Mutating an antibody Fv against a 2Fe-2S ferredoxin-type protein

The target was a 2Fe-2S ferredoxin-type domain-containing protein from Burkholderiales.

Target sequence: MSATFTVRLQRPGADPAQFEAPGDLPVLLAAERAGLAMESSCRNGTCRSCICLMEAGSVAYRIAWPGLSADEKHEGWILPCVAYATGDLALALPL

Starting Fv, numbered sequentially along each chain: VH: EVQLVESGGGLVQPGGSLRLSCAASGFSFSFSKMNWVRQAPGKGLEWVGQIYYKLFSYTTHYAESVKGRFTISRDDSKNSLYLQMNSLKTEDTAVYYCARLSNIPGEKDYWGQGTTVTVSS VL: DIVMTQTPLSLSVTPGQPASISCKSSQSFEDIVSNLFFNWVLQKPGQSPQRLIYEISNRDSGVPDRFSGSGSGTDFTLKISRVEAEDVGVYYCMQTWTLITFGQGTKLEIK

In silico complex, binder last:
Amino acid sequence: MSATFTVRLQRPGADPAQFEAPGDLPVLLAAERAGLAMESSCRNGTCRSCICLMEAGSVAYRIAWPGLSADEKHEGWILPCVAYATGDLALALPL
Amino acid sequence: EVQLVESGGGLVQPGGSLRLSCAASGFSFSFSKMNWVRQAPGKGLEWVGQIYYKLFSYTTHYAESVKGRFTISRDDSKNSLYLQMNSLKTEDTAVYYCARLSNIPGEKDYWGQGTTVTVSS
Amino acid sequence: DIVMTQTPLSLSVTPGQPASISCKSSQSFEDIVSNLFFNWVLQKPGQSPQRLIYEISNRDSGVPDRFSGSGSGTDFTLKISRVEAEDVGVYYCMQTWTLITFGQGTKLEIK
């Protein structure tokens, strides 16, 4: 059984939300299962429409080439459509 | 090869103004949340404020001790960070550092060498 | 602003002996993911500050296992089981839950 992590999501103009993200499910899908909307288009990591900021925590990718540069990953940018939580997360949606 | 180089420090009288600059290179400045941190003589580190990226409308946040007097801005086309300091007080005397502080496991923080601001009559 | 209070502010330690630094926050980090927001930072002489411990107790990459962090609520502790000469510097606790705040710093010196 994969571990489940807690995600705190700051949304523009709304109170912070929280949801549970299993480590074997993309963060975007976990948010949708919890009834939370996040921007997306391609859902395969290429278009970057789901981009958000991980202010704290860690994720892993199971595709070789997510649509993020190494520098963007170092700065905490993630693509929830293809990112898997590896611990609890604090995320912020762009304004 | 990452460099942060502060400039603009100097001697100023209480009530005066100064503008500090920080030139960045060796990393993706436009994707980085940037900070000003200061250290008064013989004291520890004190966070001054931060500025987010374009995707967050360049939102700024400030320590209570400087709010309303200091303004942080950035110019991503020049890889530059700025600190406008107005209504300076003697307690603002410090070395001011430009910094990229990370909460990502394994990532190093980037700091400049600092620029000295002295507020004295 | 959250105030972070460290004790002691100065330590002088014989090599090989343990050291302990306490940090107390003025507020509990009342968040379901509150552990994400507490760190320990070391500034060695002549160097830039660098994180040692993230998420209260996790050692950052390259940090020796003689360093350990613990705590919850408002009370946090950094321990060094056997102090070595390279451990000298100023240790700060740091919170990033709301804004950013450093403790006053604890200067560690070798006797």
């Amino acid at each position: 059984m994969s571990a489940t992590f807690t995600v705190r999501l700051q949304r523009p103009g709304a109170d912070p939300a929280q949801f549970e993200a299993p480590g074997d499910l993309p963060v975007l899908l976990a948010a949708e299962r919890a009834g939370l909307a996040m921007e997306s288009s391609c859902r395969n990591g290429t278009c970057r429409s789901c981009i958000c900021l991980m202010e704290a925590g860690s994720v892993a990718y199971r595709i070789a080439w997510p649509g993020l540069s190494a520098d963007e990953k170092h700065e905490g940018w993630i693509l929830p459509c293809v990112a898997y939580a590896t611990g609890d997360l604090a995320l912020a949606l762009p304004l | 090869e990452v460099q942060l180089v502060e400039s603009g420090g100097g001697l100023v009288q209480p009530g005066g103004s100064l503008r500090l600059s920080c030139a960045a290179s060796g990393f993706s400045f436009s994707f980085s949340k940037m900070n000003w941190v200061r250290q008064a003589p013989g004291k520890g580190l004190e966070w001054v404020g931060q500025i987010y990226y374009k995707l967050f409308s360049y939102t700024t946040h400030y320590a209570e001790s400087v709010k309303g007097r200091f303004t942080i801005s950035r110019d991503d086309s020049k890889n530059s960070l700025y600190l406008q300091m107005n209504s300076l007080k003697t307690e603002d005397t410090a070395v001011y550092y430009c910094a990229r502080l990370s909460n990502i496991p394994g990532e190093k923080d980037y700091w400049g060498q600092g620029t000295t601001v002295t507020v004295s009559s | 602003d959250i105030v972070m209070t460290q004790t002691p502010l100065s330590l002088s330690v014989t090599p090989g002996q343990p050291a302990s630094i306490s940090c107390k926050s003025s507020q509990s980090f009342e968040d379901i993911v509150s552990n994400l927001f507490f760190n320990w930072v070391l500034q060695k002489p002549g160097q830039s500050p660098q994180r040692l411990i993230y998420e209260i107790s996790n050692r950052d990459s390259g940090v020796p296992d003689r360093f350990s962090g613990s705590g919850s609520g408002t009370d946090f502790t950094l321990k060094i089981s056997r102090v070595e000469a390279e451990d000298v510097g100023v240790y700060y606790c740091m919170q990033t839950w709301t804004l950013i705040t450093f403790g006053q710093g604890t200067k560690l010196e070798i006797k």

All structures and binding effects here were computed rather than measured, and could be mistaken.

Step 1 was VH F31L in CDR-H1, where Phe31 lay against target Glu72 and hydrogen-bonded through its backbone to target Trp77. Predicted recognition was about equal to that of the start, which remained the running best. Leu31 touched target Asp71 and Glu72 without that bond, suggesting that a smaller hydrophobic side chain could stand in.

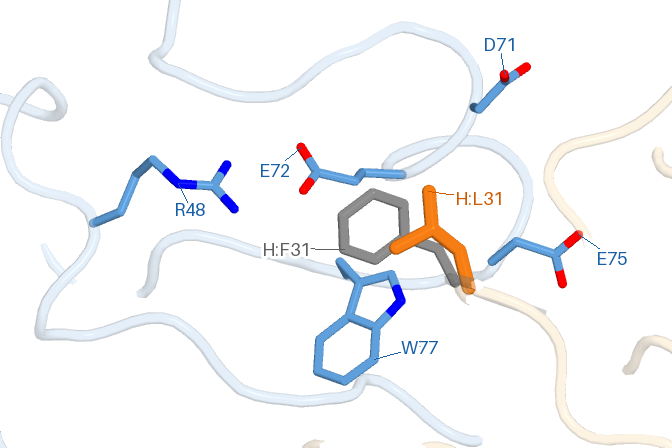
VH F31L near target Asp71, Glu72 and Trp77, with the old side chain gray, the new one orange and target residues blue. Only one of the repeated predictions is pictured each time, with dashes for its possible hydrogen bonds; the discussion ignores those that don't recur across predictions.

Step 2, VH Y52R, replaced a CDR-H2 tyrosine that hydrogen-bonded to target Glu55. It yielded a far looser predicted binder and was dropped. The complex could not be modelled reliably. Arginine might have suited a glutamate, but VH Lys33 already paired with this one, so a second cation may have crowded the site.

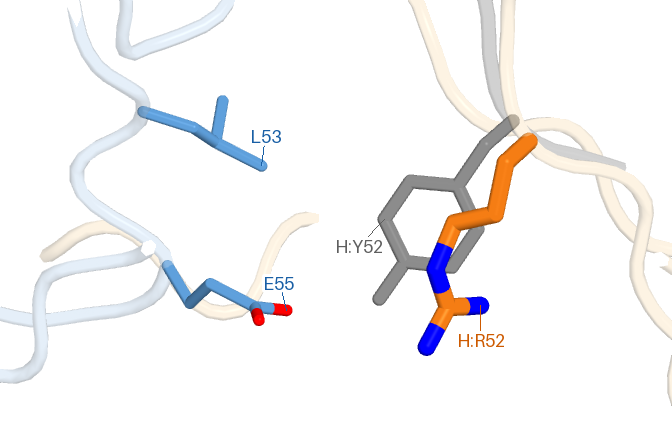
VH Y52R, laid onto the earlier design's pose, with target Leu53 and Glu55.

Step 3 evaluated VL F37Y in CDR-L1, where Phe37 rested on target Ala56 and Ala90. This variant was predicted to bind far more weakly and was set aside. Its placement was uncertain, though burying a hydroxyl beside small nonpolar residues could have been costly.

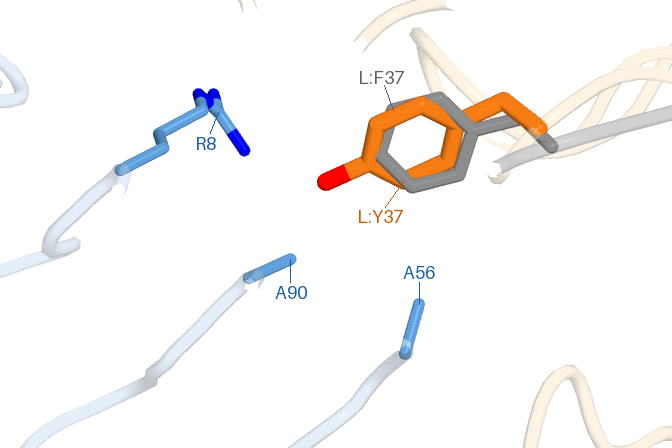
VL F37Y with target Arg8, Ala56 and Ala90.

Step 4 was VL N35R, at a CDR-L1 asparagine with no consistent target contact. Predicted recognition improved, and this variant became the running best. Arg35 formed a salt bridge with target Asp88, probably because its long, charged side chain reached a carboxylate that asparagine could not.

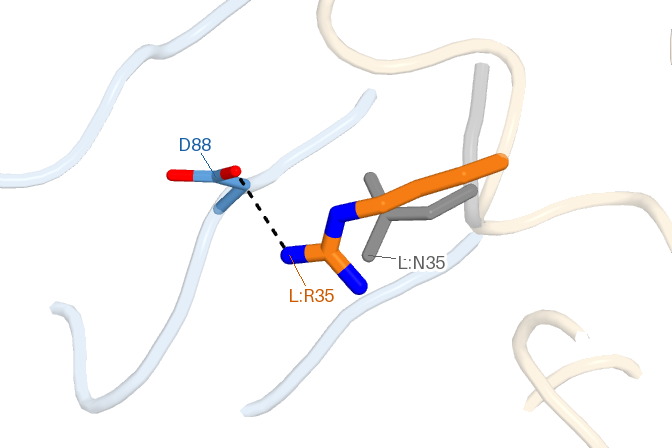
VL N35R with target Asp88.

Step 5 was VH S57I + N103T. Ser57 in CDR-H2 grazed target Leu95, and Asn103 in CDR-H3 sat against target Ala56. The pair yielded a much looser predicted binder and was discarded. No dependable binding mode emerged. Both new residues were beta-branched and might have strained their loops, but neither could be blamed individually.

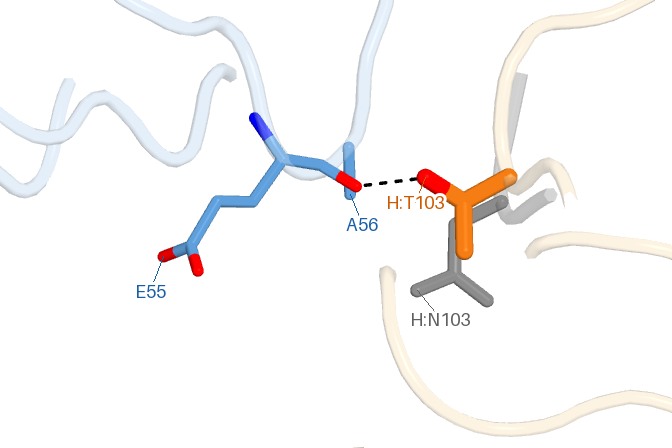
VH N103T with target Glu55 and Ala56.

Step 6 evaluated VH F31R, replacing the ring beside target Glu72. Binding was predicted to be far weaker, and the running best stood. There was no trustworthy pose to inspect, but since leucine had been tolerated, the position probably needed hydrophobic character despite its acidic neighbours.

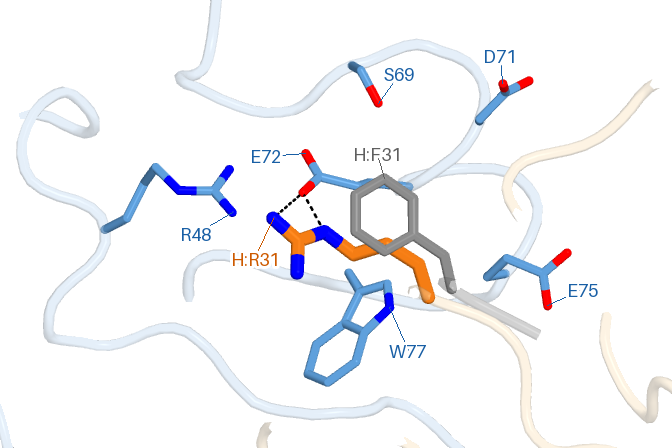
VH F31R with target Arg48, Glu72, Glu75 and Trp77.

Step 7, VL L36F, enlarged a CDR-L1 leucine nestled against target Ala56, Asp88 and Leu89. Predicted recognition was far poorer, so leucine stayed. The variant could not be placed with confidence, and the rigid ring may simply have been too bulky.

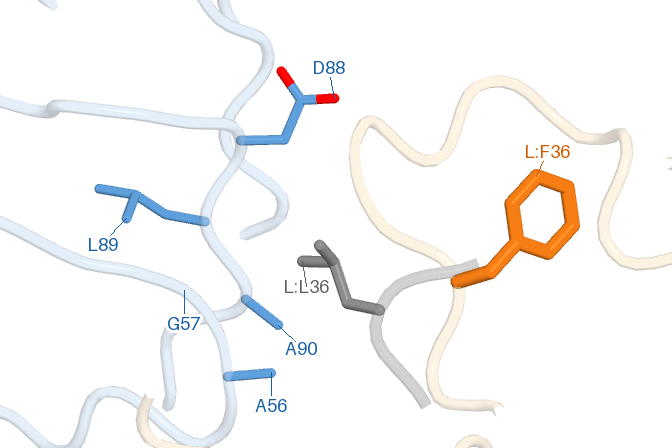
VL L36F, overlaid on the earlier design's pose, with target Ala56, Asp88 and Leu89.

Step 8 was VH R100Q + P105V in CDR-H3. Arg100 formed a salt bridge with target Glu75, while Pro105 only brushed target Gly57. The pair yielded a looser predicted binder and was not kept. Gln100 hydrogen-bonded to Glu75, and Val105 touched target Gly57 and Ser58, making a backbone hydrogen bond with the former. However, the salt bridge from VH Lys33 to target Glu55 also disappeared, and the lost charge pairing plausibly outweighed the additions.

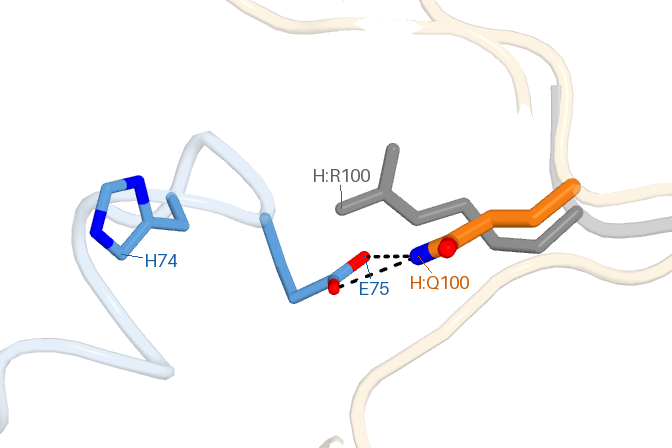
VH R100Q with target His74 and Glu75.

Step 9 evaluated VH S32R + Y53F. Ser32 in CDR-H1 hydrogen-bonded to target Glu75, and Tyr53 in CDR-H2 lay on target Leu53 and Trp77. The variant was predicted to bind far more weakly and was dropped. Phe53 kept the tyrosine's contacts, while Arg32 gained a salt bridge to Glu75 as VH Arg100 lost its own. VH Leu55 picked up target Pro94 but lost its backbone bond with target Leu95, and VH Phe56 left Trp77. The larger arginine may have shifted the interface, although neither mutation was tested alone.

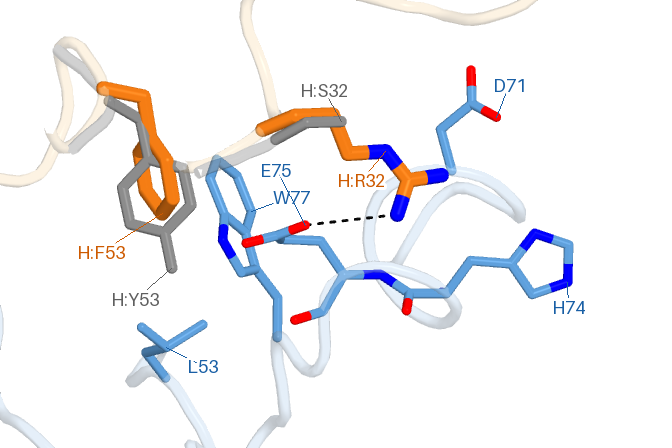
VH S32R + Y53F with target Leu53, Glu75 and Trp77.

Step 10 was VH S57G + VL T96S. Ser57 had only marginal contact with target Leu95, and Thr96 in CDR-L3 had no lasting contact. Predicted recognition improved, and both mutations joined the running best. The new residues engaged the target no more than the old, so contacts did not explain the gain. An easier loop conformation was one possibility.

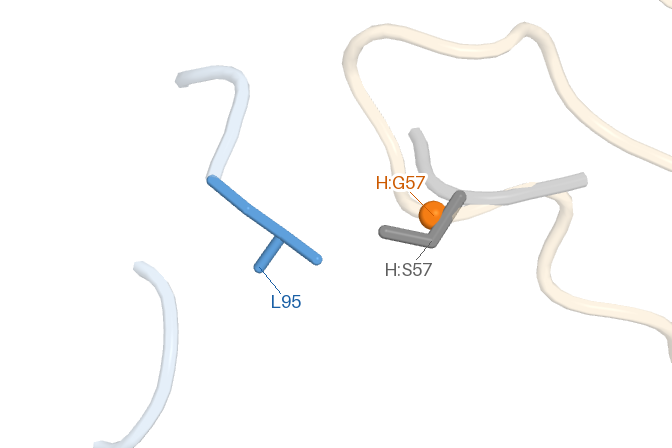
VH S57G with target Leu95.

Step 11 was VH F31R + VL F37R. Phe31 now lay against target Glu72 and Glu75, and Phe37 against target Glu55, Ala56 and Ala90. The pair yielded a far looser predicted binder and was discarded. No reliable complex was obtained. Charges likely suited these packing positions poorly, but F31R had been very damaging alone, leaving the share of F37R unknown.

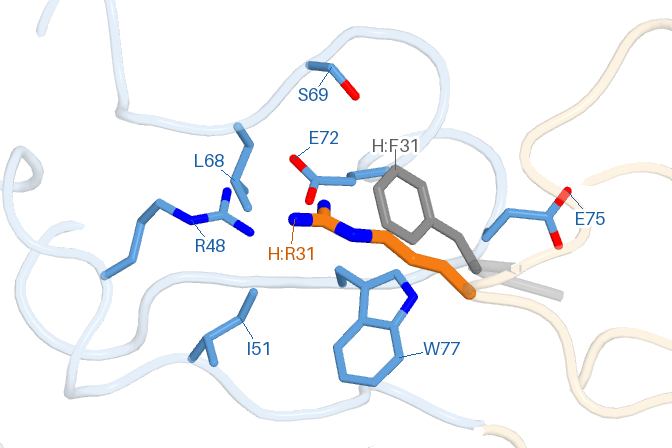
VH F31R, laid onto the earlier design's pose, with target Arg48, Glu72, Glu75 and Trp77.

Step 12 evaluated VL R35Y + F37Y, changing the arginine paired with target Asp88 and the ring over target Glu55, Ala56 and Ala90. Predicted binding was weaker, and the running best was unchanged. Tyr35 touched and hydrogen-bonded to Asp88, while Tyr37 stayed on both alanines and hydrogen-bonded to Glu55. Tyrosine could therefore fit at VL 37 in this background, but the neutral bonds perhaps failed to repay the lost salt bridge and the cost of desolvating hydroxyls.

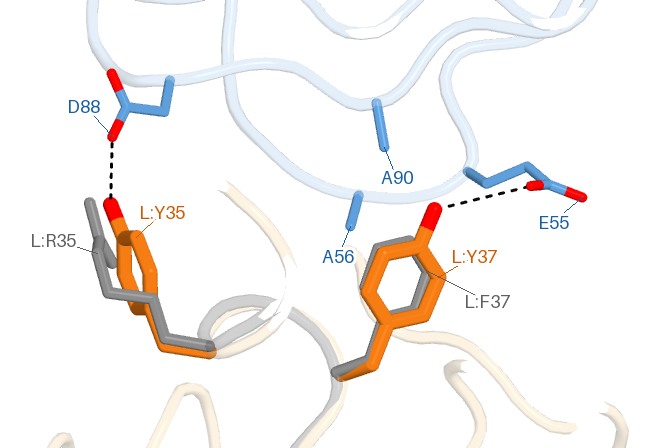
VL R35Y + F37Y with target Glu55, Ala56, Asp88 and Ala90.

Step 13 was VL R35N + W97Y, again replacing the partner of target Asp88, along with a CDR-L3 tryptophan that leaned on target Arg8. Predicted recognition was poorer, and neither mutation was kept. Asn35 made no stable contact, and Tyr97 hydrogen-bonded to Arg8. Given step 4, losing the salt bridge probably contributed, while the effect of W97Y remained unclear.

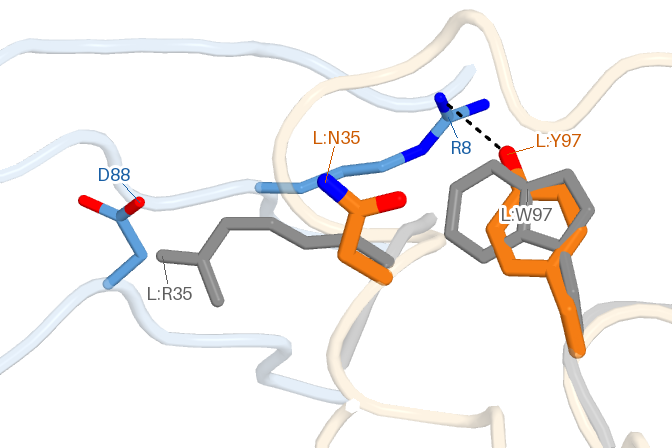
VL R35N + W97Y with target Arg8 and Asp88.

Step 14 was VH Y53Q + I104Q. Tyr53 covered target Leu53 and Trp77, and Ile104 in CDR-H3 rested on target Gly76. The pair yielded a tighter predicted binder, which became the running best. Gln53 retained the Trp77 contact, and Gln104 stayed on Gly76 while hydrogen-bonding to the backbone of target Met54. VH Tyr52 also settled against target Glu55, whose backbone gained a hydrogen bond from VH Asn103. Satisfying these main-chain groups may have helped, though the credit belonged to the pair.

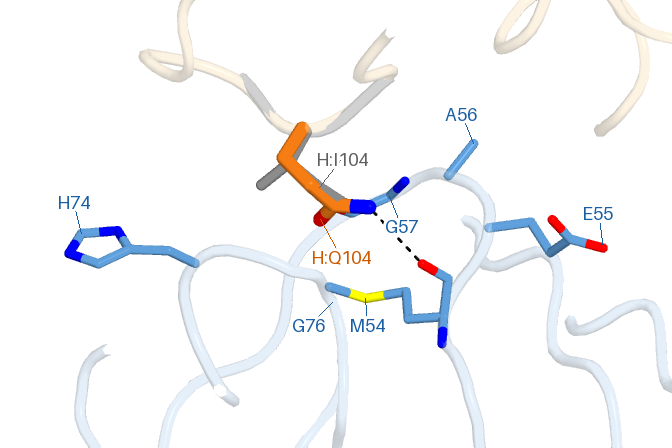
VH I104Q with target Met54, Glu55 and Gly76.

Step 15 evaluated VH F31Y + R100N. Phe31 touched target Asp71, Glu72 and Glu75, and Arg100 held its salt bridge to Glu75. The variant was predicted to bind about as strongly as the running best, which was retained. Tyr31 kept the Glu72 contact and the backbone bond to target Trp77, and Asn100 hydrogen-bonded to target His74 and Glu75. Glu75 lost its bond to VH Ser32 but gained bonds from VH Gln53 and the VH Lys33 backbone, so a rearranged network may have compensated for the missing charge.

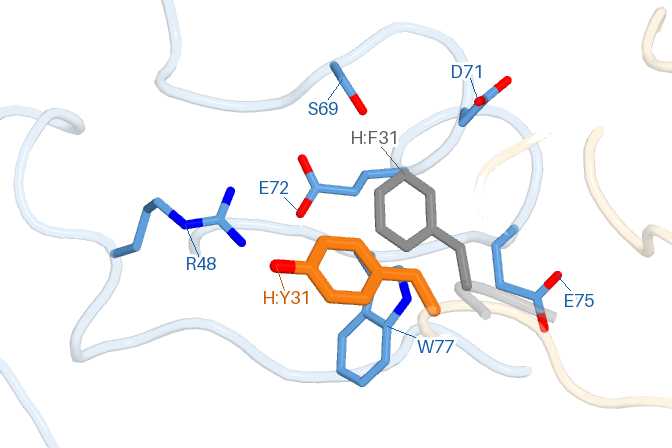
VH F31Y with target Asp71, Glu72, Glu75 and Trp77.

The best design overall came from step 14 and carried VH Y53Q + S57G + I104Q with VL N35R + T96S. Its predicted binding was far better than that of the start, and its interface was modelled with confidence.

Final sequences: VH: EVQLVESGGGLVQPGGSLRLSCAASGFSFSFSKMNWVRQAPGKGLEWVGQIYQKLFGYTTHYAESVKGRFTISRDDSKNSLYLQMNSLKTEDTAVYYCARLSNQPGEKDYWGQGTTVTVSS VL: DIVMTQTPLSLSVTPGQPASISCKSSQSFEDIVSRLFFNWVLQKPGQSPQRLIYEISNRDSGVPDRFSGSGSGTDFTLKISRVEAEDVGVYYCMQSWTLITFGQGTKLEIK

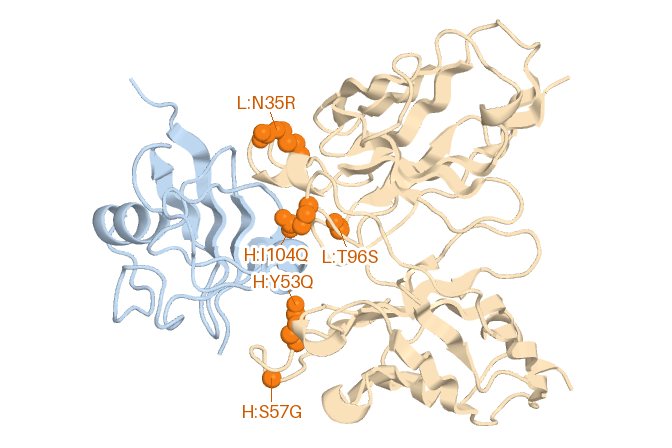
The whole final complex, with the target pale blue, the binder pale orange and side chains that differ from the start as orange spheres.

Against this target, the predictions favored well-placed partners for its acidic residues: VL Arg35 for Asp88, VH Lys33 and Tyr52 for Glu55, and VH Ser32 and Arg100 for Glu75, although asparagine at VH 100 was tolerated alongside F31Y. They favored a hydrophobic or aromatic residue at VH 31, leucine at VL 36 and phenylalanine at VL 37, while the unmutated VH Leu55 and Phe56 covered the patch around target Trp77. Glutamines at VH 53 and 104 were favored as a pair, as were glycine at VH 57 and serine at VL 96. The predictions argued against arginine at VH 31 or 52, a ring at VL 36, tyrosine at VL 37, and the VH pairs S32R + Y53F and S57I + N103T. Added positive charge helped where it reached a carboxylate from an otherwise idle position, and fared poorly where it replaced an existing contact.